# Side-chain changes in a nanobody against a bacterial endonuclease

The site on this bacterial endonuclease poses a mixed chemical problem. A binder must cover hydrophobic patches, satisfy the charged groups beside them and pair with exposed backbone near the C-terminus. All structures and binding effects here are computed predictions, not laboratory measurements.

Target: MFYVYVLQSLKNGRLYTGSTNNLERRLSEHNAGQSKYTKHTAPFELVYKEVYNTRVDAFKREMFLKTGKGRDEIKKLLQAAVIQW

Starting nanobody: QVQLVESGGGLVQPGGSLRLSCAASGSIPGVLSMGWYRQAPGEQRESVASMLSDGDTSYADSVKGRFTISRDNAKNTVALQMNSLKPEDTAVYYCHALAWVDGEFYHYWGQGTQVTVSS

In silico complex, binder last:
């Protein structure tokens, strides 16, 4: 199983997108400052995820979500995922 | 203004159990995730357990297999069952919710409840 995920930094509010075969370990690495691009902006909250059968499909999705159109798509995905609590 | 209120904290011996509960004072629109953070003195606040709006859960490695997050059928509470407690679980535990409304993120935090695990 391969995951595409979106995080929000609790420090600066910005979104980060990635992909992994182990989502919990990757979140732990980001929150422990073990990623070059996220080490100064921990902690993070997971806000969205998708599951893919192959690494290639997850990577293609990750690359798309990092484009300008992909960022617009993320807003639509978040709106569709919300619930009333 | 909706408030998150934690309960269930306290003093417990190592190996013991506690159940934390978090209630919202009203309805929160736009929720993407809800969960628990904790903070020990001199440390950064860390995620303990979270539940996405679809019910999918995630846990910190240090609590996996011992802690269980759940949501009440009433939809206004989230709970954290903490088993096999260790002294290193000692911290203030905060309820948290993240919402997305009209293109903006909103964070809700409880005031925190103390959990102390001491022999």
């Amino acid at each position: 199983m391969f995951y595409v995920y979106v995080l929000q930094s609790l420090k600066n509010g910005r979104l980060y997108t990635g992909s992994t075969n182990n989502l919990e370990r990757r979140l732990s690495e980001h929150n422990a400052g073990q990623s070059k691009y996220t080490k100064h902006t921990a902690p993070f909250e997971l806000v969205y995820k998708e599951v893919y059968n192959t690494r290639v499909d997850a990577f293609k999705r990750e690359m798309f979500l990092k484009t300008g159109k992909g960022r617009d798509e993320i807003k639509k995905l978040l709106q569709a995922a919300v619930i009333q609590w | 203004q909706v408030q998150l209120v934690e309960s269930g904290g306290g003093l417990v011996q190592p190996g013991g159990s506690l159940r934390l509960s978090c209630a919202a004072s009203g309805s929160i629109p736009g929720v993407l995730s809800m969960g628990w953070y904790r903070q020990a003195p001199g440390e950064q606040r860390e995620s303990v357990a979270s539940m996405l709006s679809d019910g999918d859960t995630s846990y910190a490695d240090s609590v996996k297999g011992r802690f269980t997050i759940s949501r009440d059928n009433a939809k206004n509470t989230v709970a954290l069952q903490m088993n096999s407690l260790k002294p290193e679980d000692t911290a203030v535990y905060y309820c948290h919710a993240l919402a997305w409304v009209d293109g903006e993120f909103y964070h809700y935090w409880g005031q925190g409840t103390q959990v102390t695990v001491s022999s």

Numbering runs sequentially along each chain, without an antibody scheme. At the start, the nanobody's CDR1 pairs with the backbone of target Ile83 and Trp85, CDR2 lies across the strand from Leu46 to Lys49, and CDR3 reaches the helix bearing Leu78. Every change is to the nanobody, and each candidate is compared with the current lead, initially this design.

## Val31→Asn

The Val31→Asn variant is one to drop, with far worse predicted binding. In CDR1, valine hydrogen-bonds backbone to backbone with target Ile83 and rests against Trp85. Asparagine keeps the bond but loses the packing, and binder Leu4 and Ser27 also lose contact with Trp85. A polar amide seems a poor substitute for valine's hydrophobic branch.

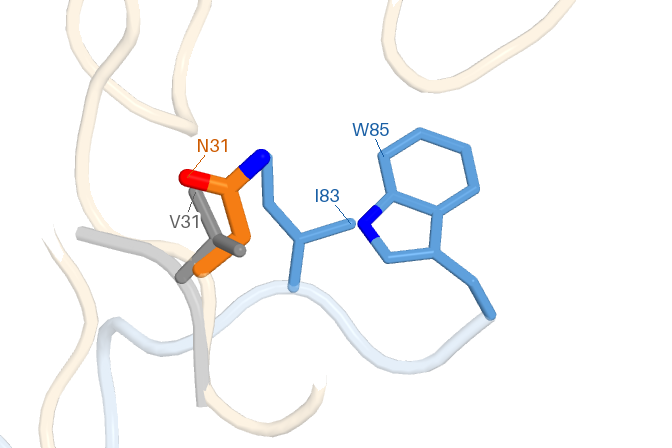
Val31→Asn beside target Ile83 and Trp85, with the old side chain gray, the new one orange and target residues blue. These views use one predicted model apiece and draw its polar contacts as dashes; the text follows the consensus of the predictions, so the two can differ.

## Ser33→Phe

The predicted consequence of Ser33→Phe is weakened binding. This CDR1 serine hydrogen-bonds to target Glu45, whereas phenylalanine can only lie against it. Binder His96 gains a bond to Glu45, but Leu98 loses its contact with target Val47. The carboxylate probably prefers a small donor to a bulky ring here.

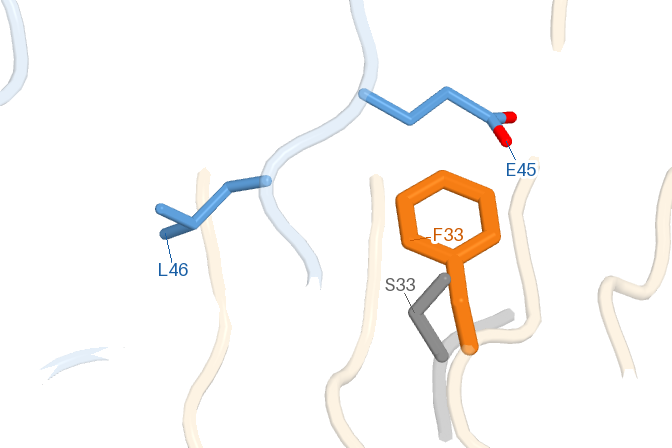
Ser33→Phe with target Glu45 and Leu46.

## Met34→Gln/Trp100→Tyr/Glu104→Gln

The Met34→Gln/Trp100→Tyr/Glu104→Gln combination is predicted to enhance affinity and becomes the current lead. In CDR1, Gln34 meets target Trp85 as methionine did. In CDR3, Tyr100 still covers target Lys75, Leu78 and Gln79 but gives up Val82, while position 104 has no lasting contact in either form. Framework Asn76 gains a backbone hydrogen bond to Trp85, and binder Val31 now leans on Ile83 instead of Trp85. No single change can take the credit.

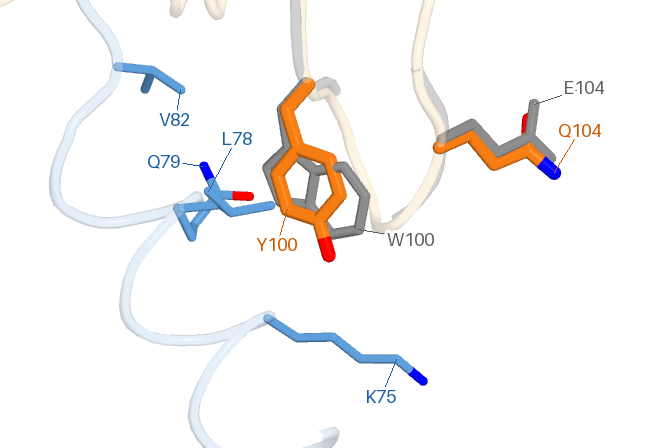
Trp100→Tyr and Glu104→Gln, with target Lys75, Leu78, Gln79 and Val82.

## Val31→Tyr

Against the target, the Val31→Tyr variant is predicted to perform far worse than the current lead and is set aside. No reliable pose emerges, so its contacts are unknown. A large ring may not fit where valine nestles against target Ile83.

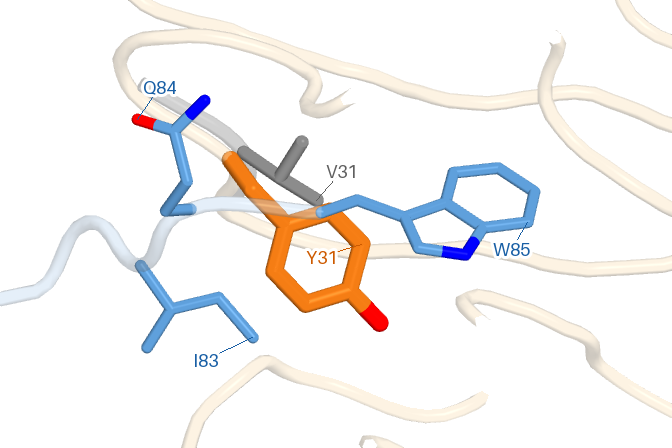
Val31→Tyr laid onto the earlier design's pose, with target Ile83, Gln84 and Trp85.

## Ser53→Leu

The Ser53→Leu variant is discarded, with much poorer modelled binding. This CDR2 serine touches target Ile83 and hydrogen-bonds to the backbone of Ala81. Leucine retains only the Ile83 contact, and binder Val31 shifts from Ile83 to Trp85. A new bond from framework Asp61 to target Ser28 does not compensate. The hydroxyl's bond, its small size or both appear to matter.

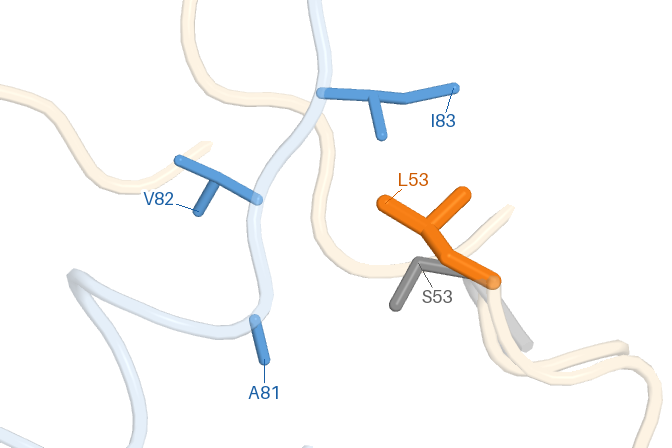
Ser53→Leu with target Ala81, Val82 and Ile83.

## Ser58→Thr

The computed consequence of Ser58→Thr is strengthened binding, making this the current lead. Serine at this CDR2 position only grazes target Glu24, Leu27 and Leu46. Threonine sits against Glu24 and Leu27, and binder Ser50 gains a hydrogen bond to target Glu45. The added methyl plausibly fills a small gap beside the helix without sacrificing the hydroxyl.

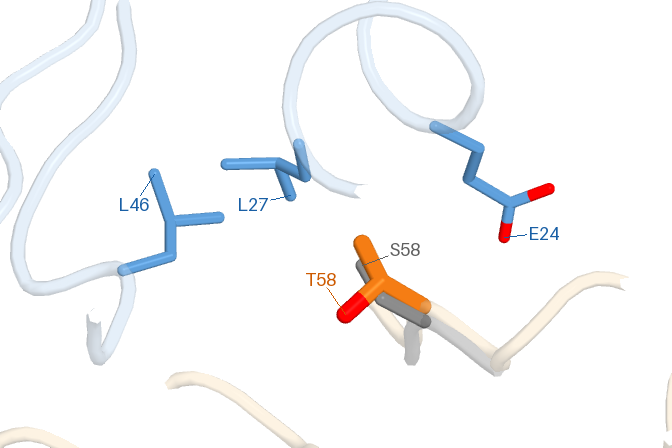
Ser58→Thr with target Glu24, Leu27 and Leu46.

## Phe105→Gln

The Phe105→Gln substitution sharply reduces predicted affinity and is not kept. The CDR3 phenylalanine lies against target Gln8, Leu15 and Leu78, and with glutamine the complex cannot be modelled with confidence. A flexible amide probably cannot replace a ring between those leucines.

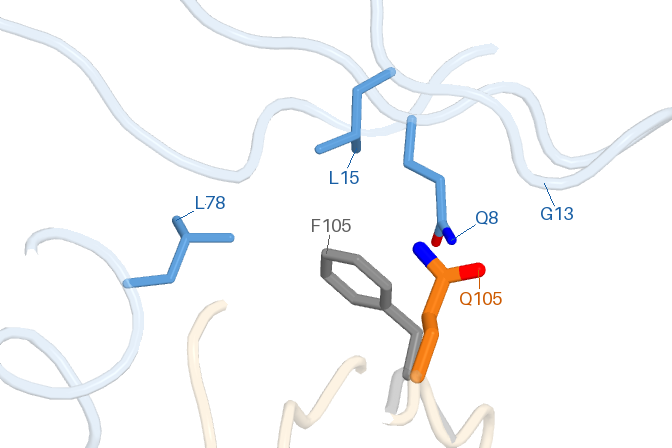
Phe105→Gln laid onto the earlier design's pose, with target Gln8, Gly13, Leu15 and Leu78.

## Val31→Lys

Against the target, the Val31→Lys variant is expected to perform worse than the current lead, which stays. Lysine trades valine's backbone bond and packing at target Ile83 for similar contacts at Trp85. Binder Arg71 and Asp61 gain contacts, but Leu4 and Ala24 leave Trp85, and Ser27 loses its bond to target Gln84. Together with asparagine and tyrosine, this suggests that the position suits a compact hydrophobic side chain.

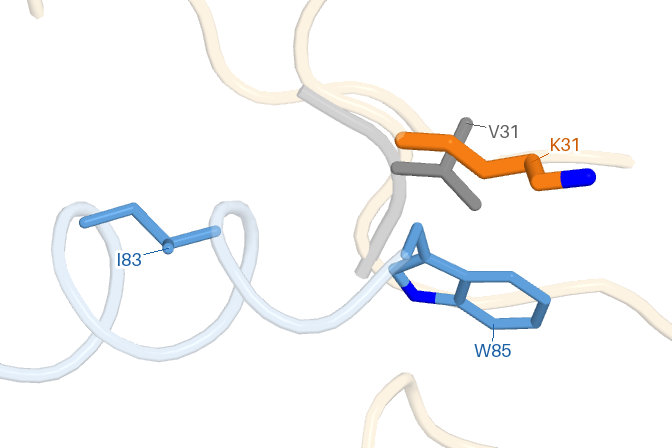
Val31→Lys with target Ile83 and Trp85.

## Val31→Ile/Leu52→Phe/Tyr100→Trp

The Val31→Ile/Leu52→Phe/Tyr100→Trp variant is rejected, with far worse predicted binding and no dependable pose. Each change adds bulk: at target Ile83 in CDR1, over Leu46, Val47 and Lys49 in CDR2, and against Leu78 and Gln79 in CDR3. Crowding is plausible but cannot be assigned to one position, although the starting design accommodates Trp100.

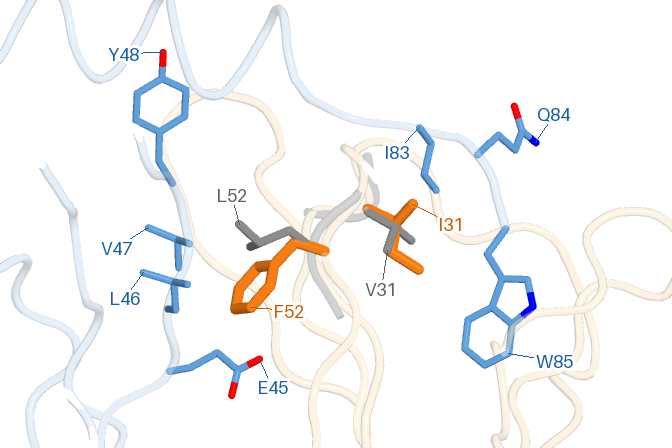
Leu52→Phe and Val31→Ile laid onto the earlier design's pose, with target Glu45 to Tyr48 and Ile83 to Trp85.

## Tyr100→Phe

The predicted consequence of Tyr100→Phe is preserved binding, and the current lead keeps tyrosine. In that lead the CDR3 ring touches target Leu78 and Gln79. Phenylalanine holds both and adds Lys75, while binder Leu32 loses target Ala81. The hydroxyl seems dispensable.

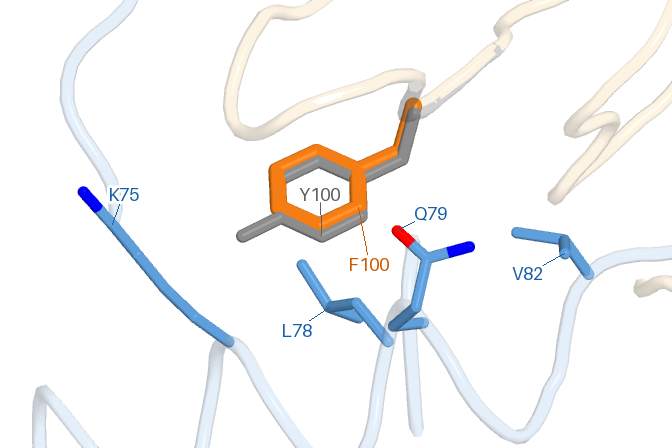
Tyr100→Phe with target Lys75, Leu78, Gln79 and Val82.

## Thr57→Ser

The Thr57→Ser substitution is about neutral for predicted affinity and is not carried forward. Either side chain at this CDR2 position merely brushes target Glu24, so the methyl probably contributes little. Added packing of binder Ser33 against target Glu45 brings no evident benefit.

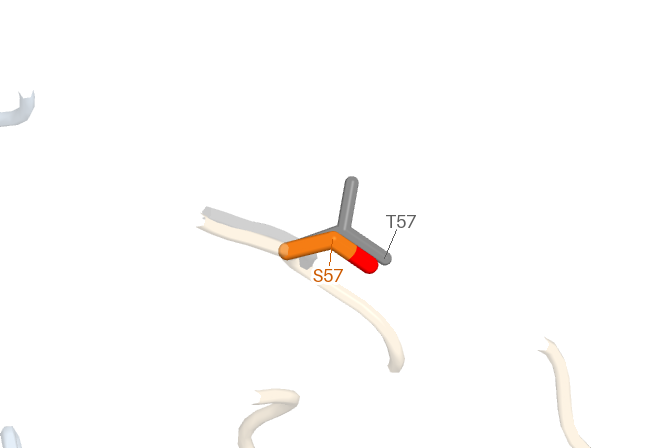
Thr57→Ser, with no target residue close enough to draw.

## Ile28→Met/Gly30→Val/Phe105→Leu

Against the target, the Ile28→Met/Gly30→Val/Phe105→Leu variant is predicted to fall far below the current lead and is dropped. In CDR1, Met28 still touches target Trp85 and Val30 contacts Val82 and Ile83, but both positions lose their backbone pairing. In CDR3, Leu105 keeps target Gln8 and finds Val47 while abandoning Leu15 and Leu78. Binder Ser27, Leu52 and Thr58 also shed contacts. Either the broken pairing or the missing ring could explain the result.

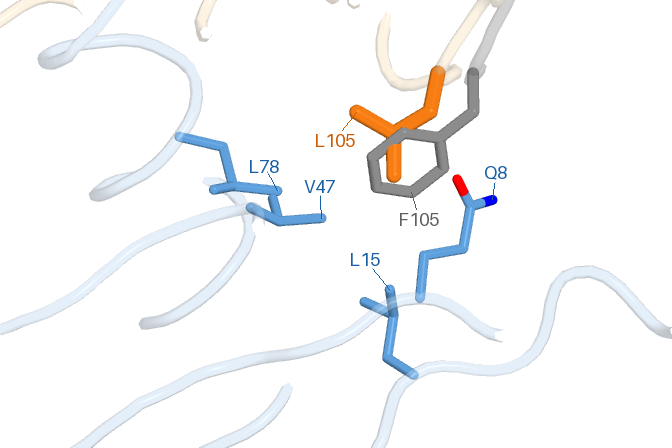
Phe105→Leu with target Gln8, Leu15, Val47 and Leu78.

## Pro29→Arg/Thr58→Asp/Tyr100→Phe

The Pro29→Arg/Thr58→Asp/Tyr100→Phe variant is another to drop, with much weaker computed binding. Position 29 in CDR1 only skims the target in either form, and Phe100 behaves as it does alone, where it is neutral. Asp58 keeps target Leu27 but brings a negative charge close to Glu24. Binder Tyr59 loses its bond to Glu24, and Ser50 and His96 disengage from Glu45. Repulsion is a likely contributor, though removing the proline could also unsettle CDR1.

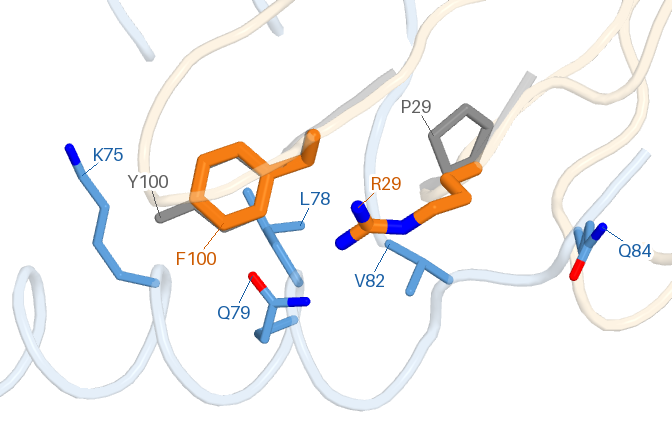
Tyr100→Phe and Pro29→Arg, with target Lys75, Leu78, Gln79, Val82 and Gln84.

## Ser27→Tyr/Leu32→Tyr/Phe105→Trp

The predicted consequence of Ser27→Tyr/Leu32→Tyr/Phe105→Trp is greatly weakened binding, with no trustworthy pose, so the current lead stands. In that lead's CDR1, Ser27 hydrogen-bonds to target Gln84 and Trp85, and Leu32 fits against Leu78, Ala81 and Val82. CDR3's Phe105 also touches Leu78. Larger rings may overfill these sites, but their individual effects are unresolved.

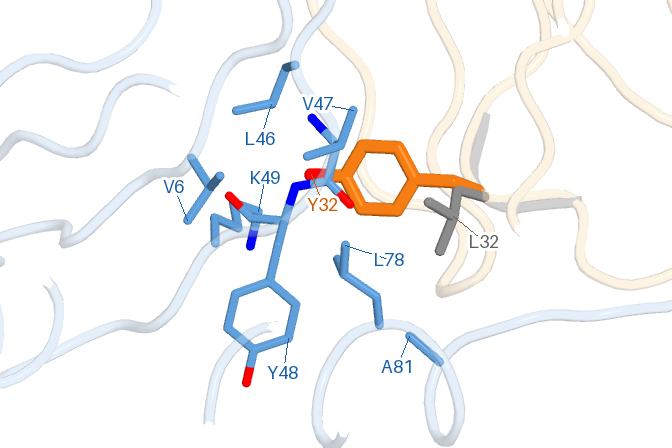
Leu32→Tyr laid onto the earlier design's pose, with target Val6, Leu46 to Lys49, Leu78 and Ala81.

## Asp56→Thr

The Asp56→Thr substitution enhances predicted affinity and gives a new current lead. The CDR2 aspartate forms a salt bridge with target Lys49, whereas threonine hydrogen-bonds to the lysine and stays packed against it. Binder Asp54 takes over the salt bridge, and Leu52 gains contact with target Tyr48. The benefit may come from keeping the charge paired while adding a neutral partner.

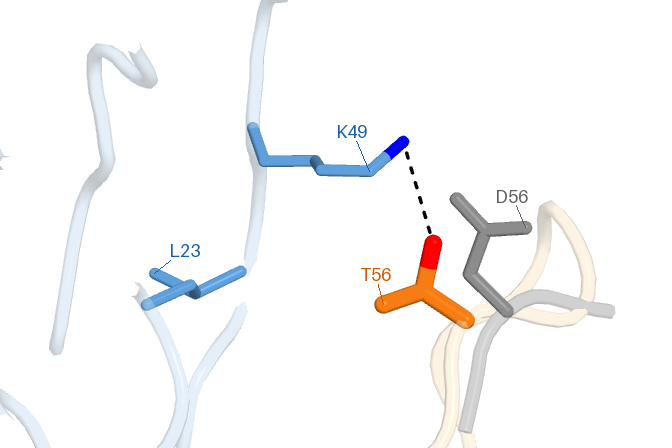
Asp56→Thr with target Leu23 and Lys49.

## Asp102→Gly

Against the target, the Asp102→Gly variant is predicted to perform on par with the current lead, which is retained. This CDR3 position makes only glancing contact with target Gln79 before and after, so its carboxylate seems to add little.

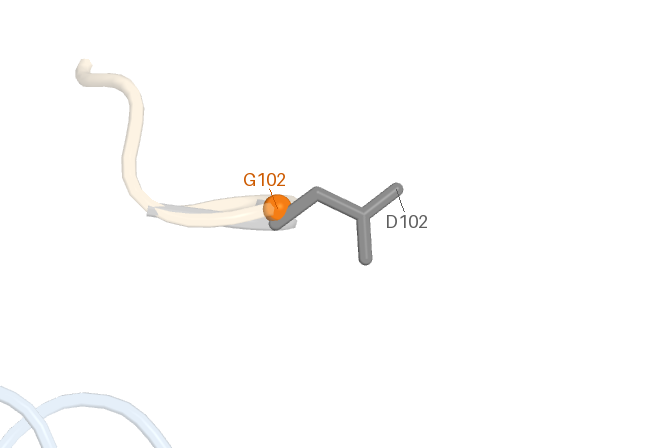
Asp102→Gly, with no target residue near enough to show.

## The resulting design

The best design carries Met34→Gln/Asp56→Thr/Ser58→Thr/Trp100→Tyr/Glu104→Gln. It is predicted to bind far better than the start, with a confidently modelled interface.

Final nanobody: QVQLVESGGGLVQPGGSLRLSCAASGSIPGVLSQGWYRQAPGEQRESVASMLSDGTTTYADSVKGRFTISRDNAKNTVALQMNSLKPEDTAVYYCHALAYVDGQFYHYWGQGTQVTVSS

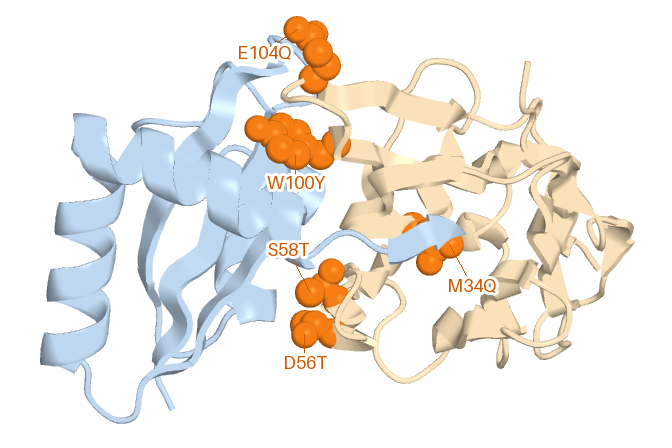
The whole final complex, with the target pale blue, the binder pale orange and side chains that differ from the start as orange spheres.

## What the target wants

The predictions favor a binder that encloses target Trp85, here with Leu4, Ile28, Gln34, Val78 and their neighbors, and pairs with the terminal backbone through Ile28, Gly30 and Val31. Position 31 does best with compact, hydrophobic valine. Around target Leu78, the favored arrangement is Leu32, Phe105 and a ring at position 100, where tyrosine and phenylalanine serve about equally.

Small hydroxyl side chains are favored at the polar contacts: Ser33 for target Glu45, Ser53 for the Ala81 backbone, Thr58 beside Glu24 and Leu27, and Thr56 at Lys49, with Asp54 supplying the countercharge. Positions 57 and 102 tolerate the smaller residues tried.

The predictions argue against polar or bulky replacements at 31, large hydrophobic groups at 33 or 53, and glutamine at 105. More tentatively, because the evidence comes from combined changes, they discourage a negative charge facing target Glu24, disruption of the CDR1 backbone pairing and enlarging several contact residues at once.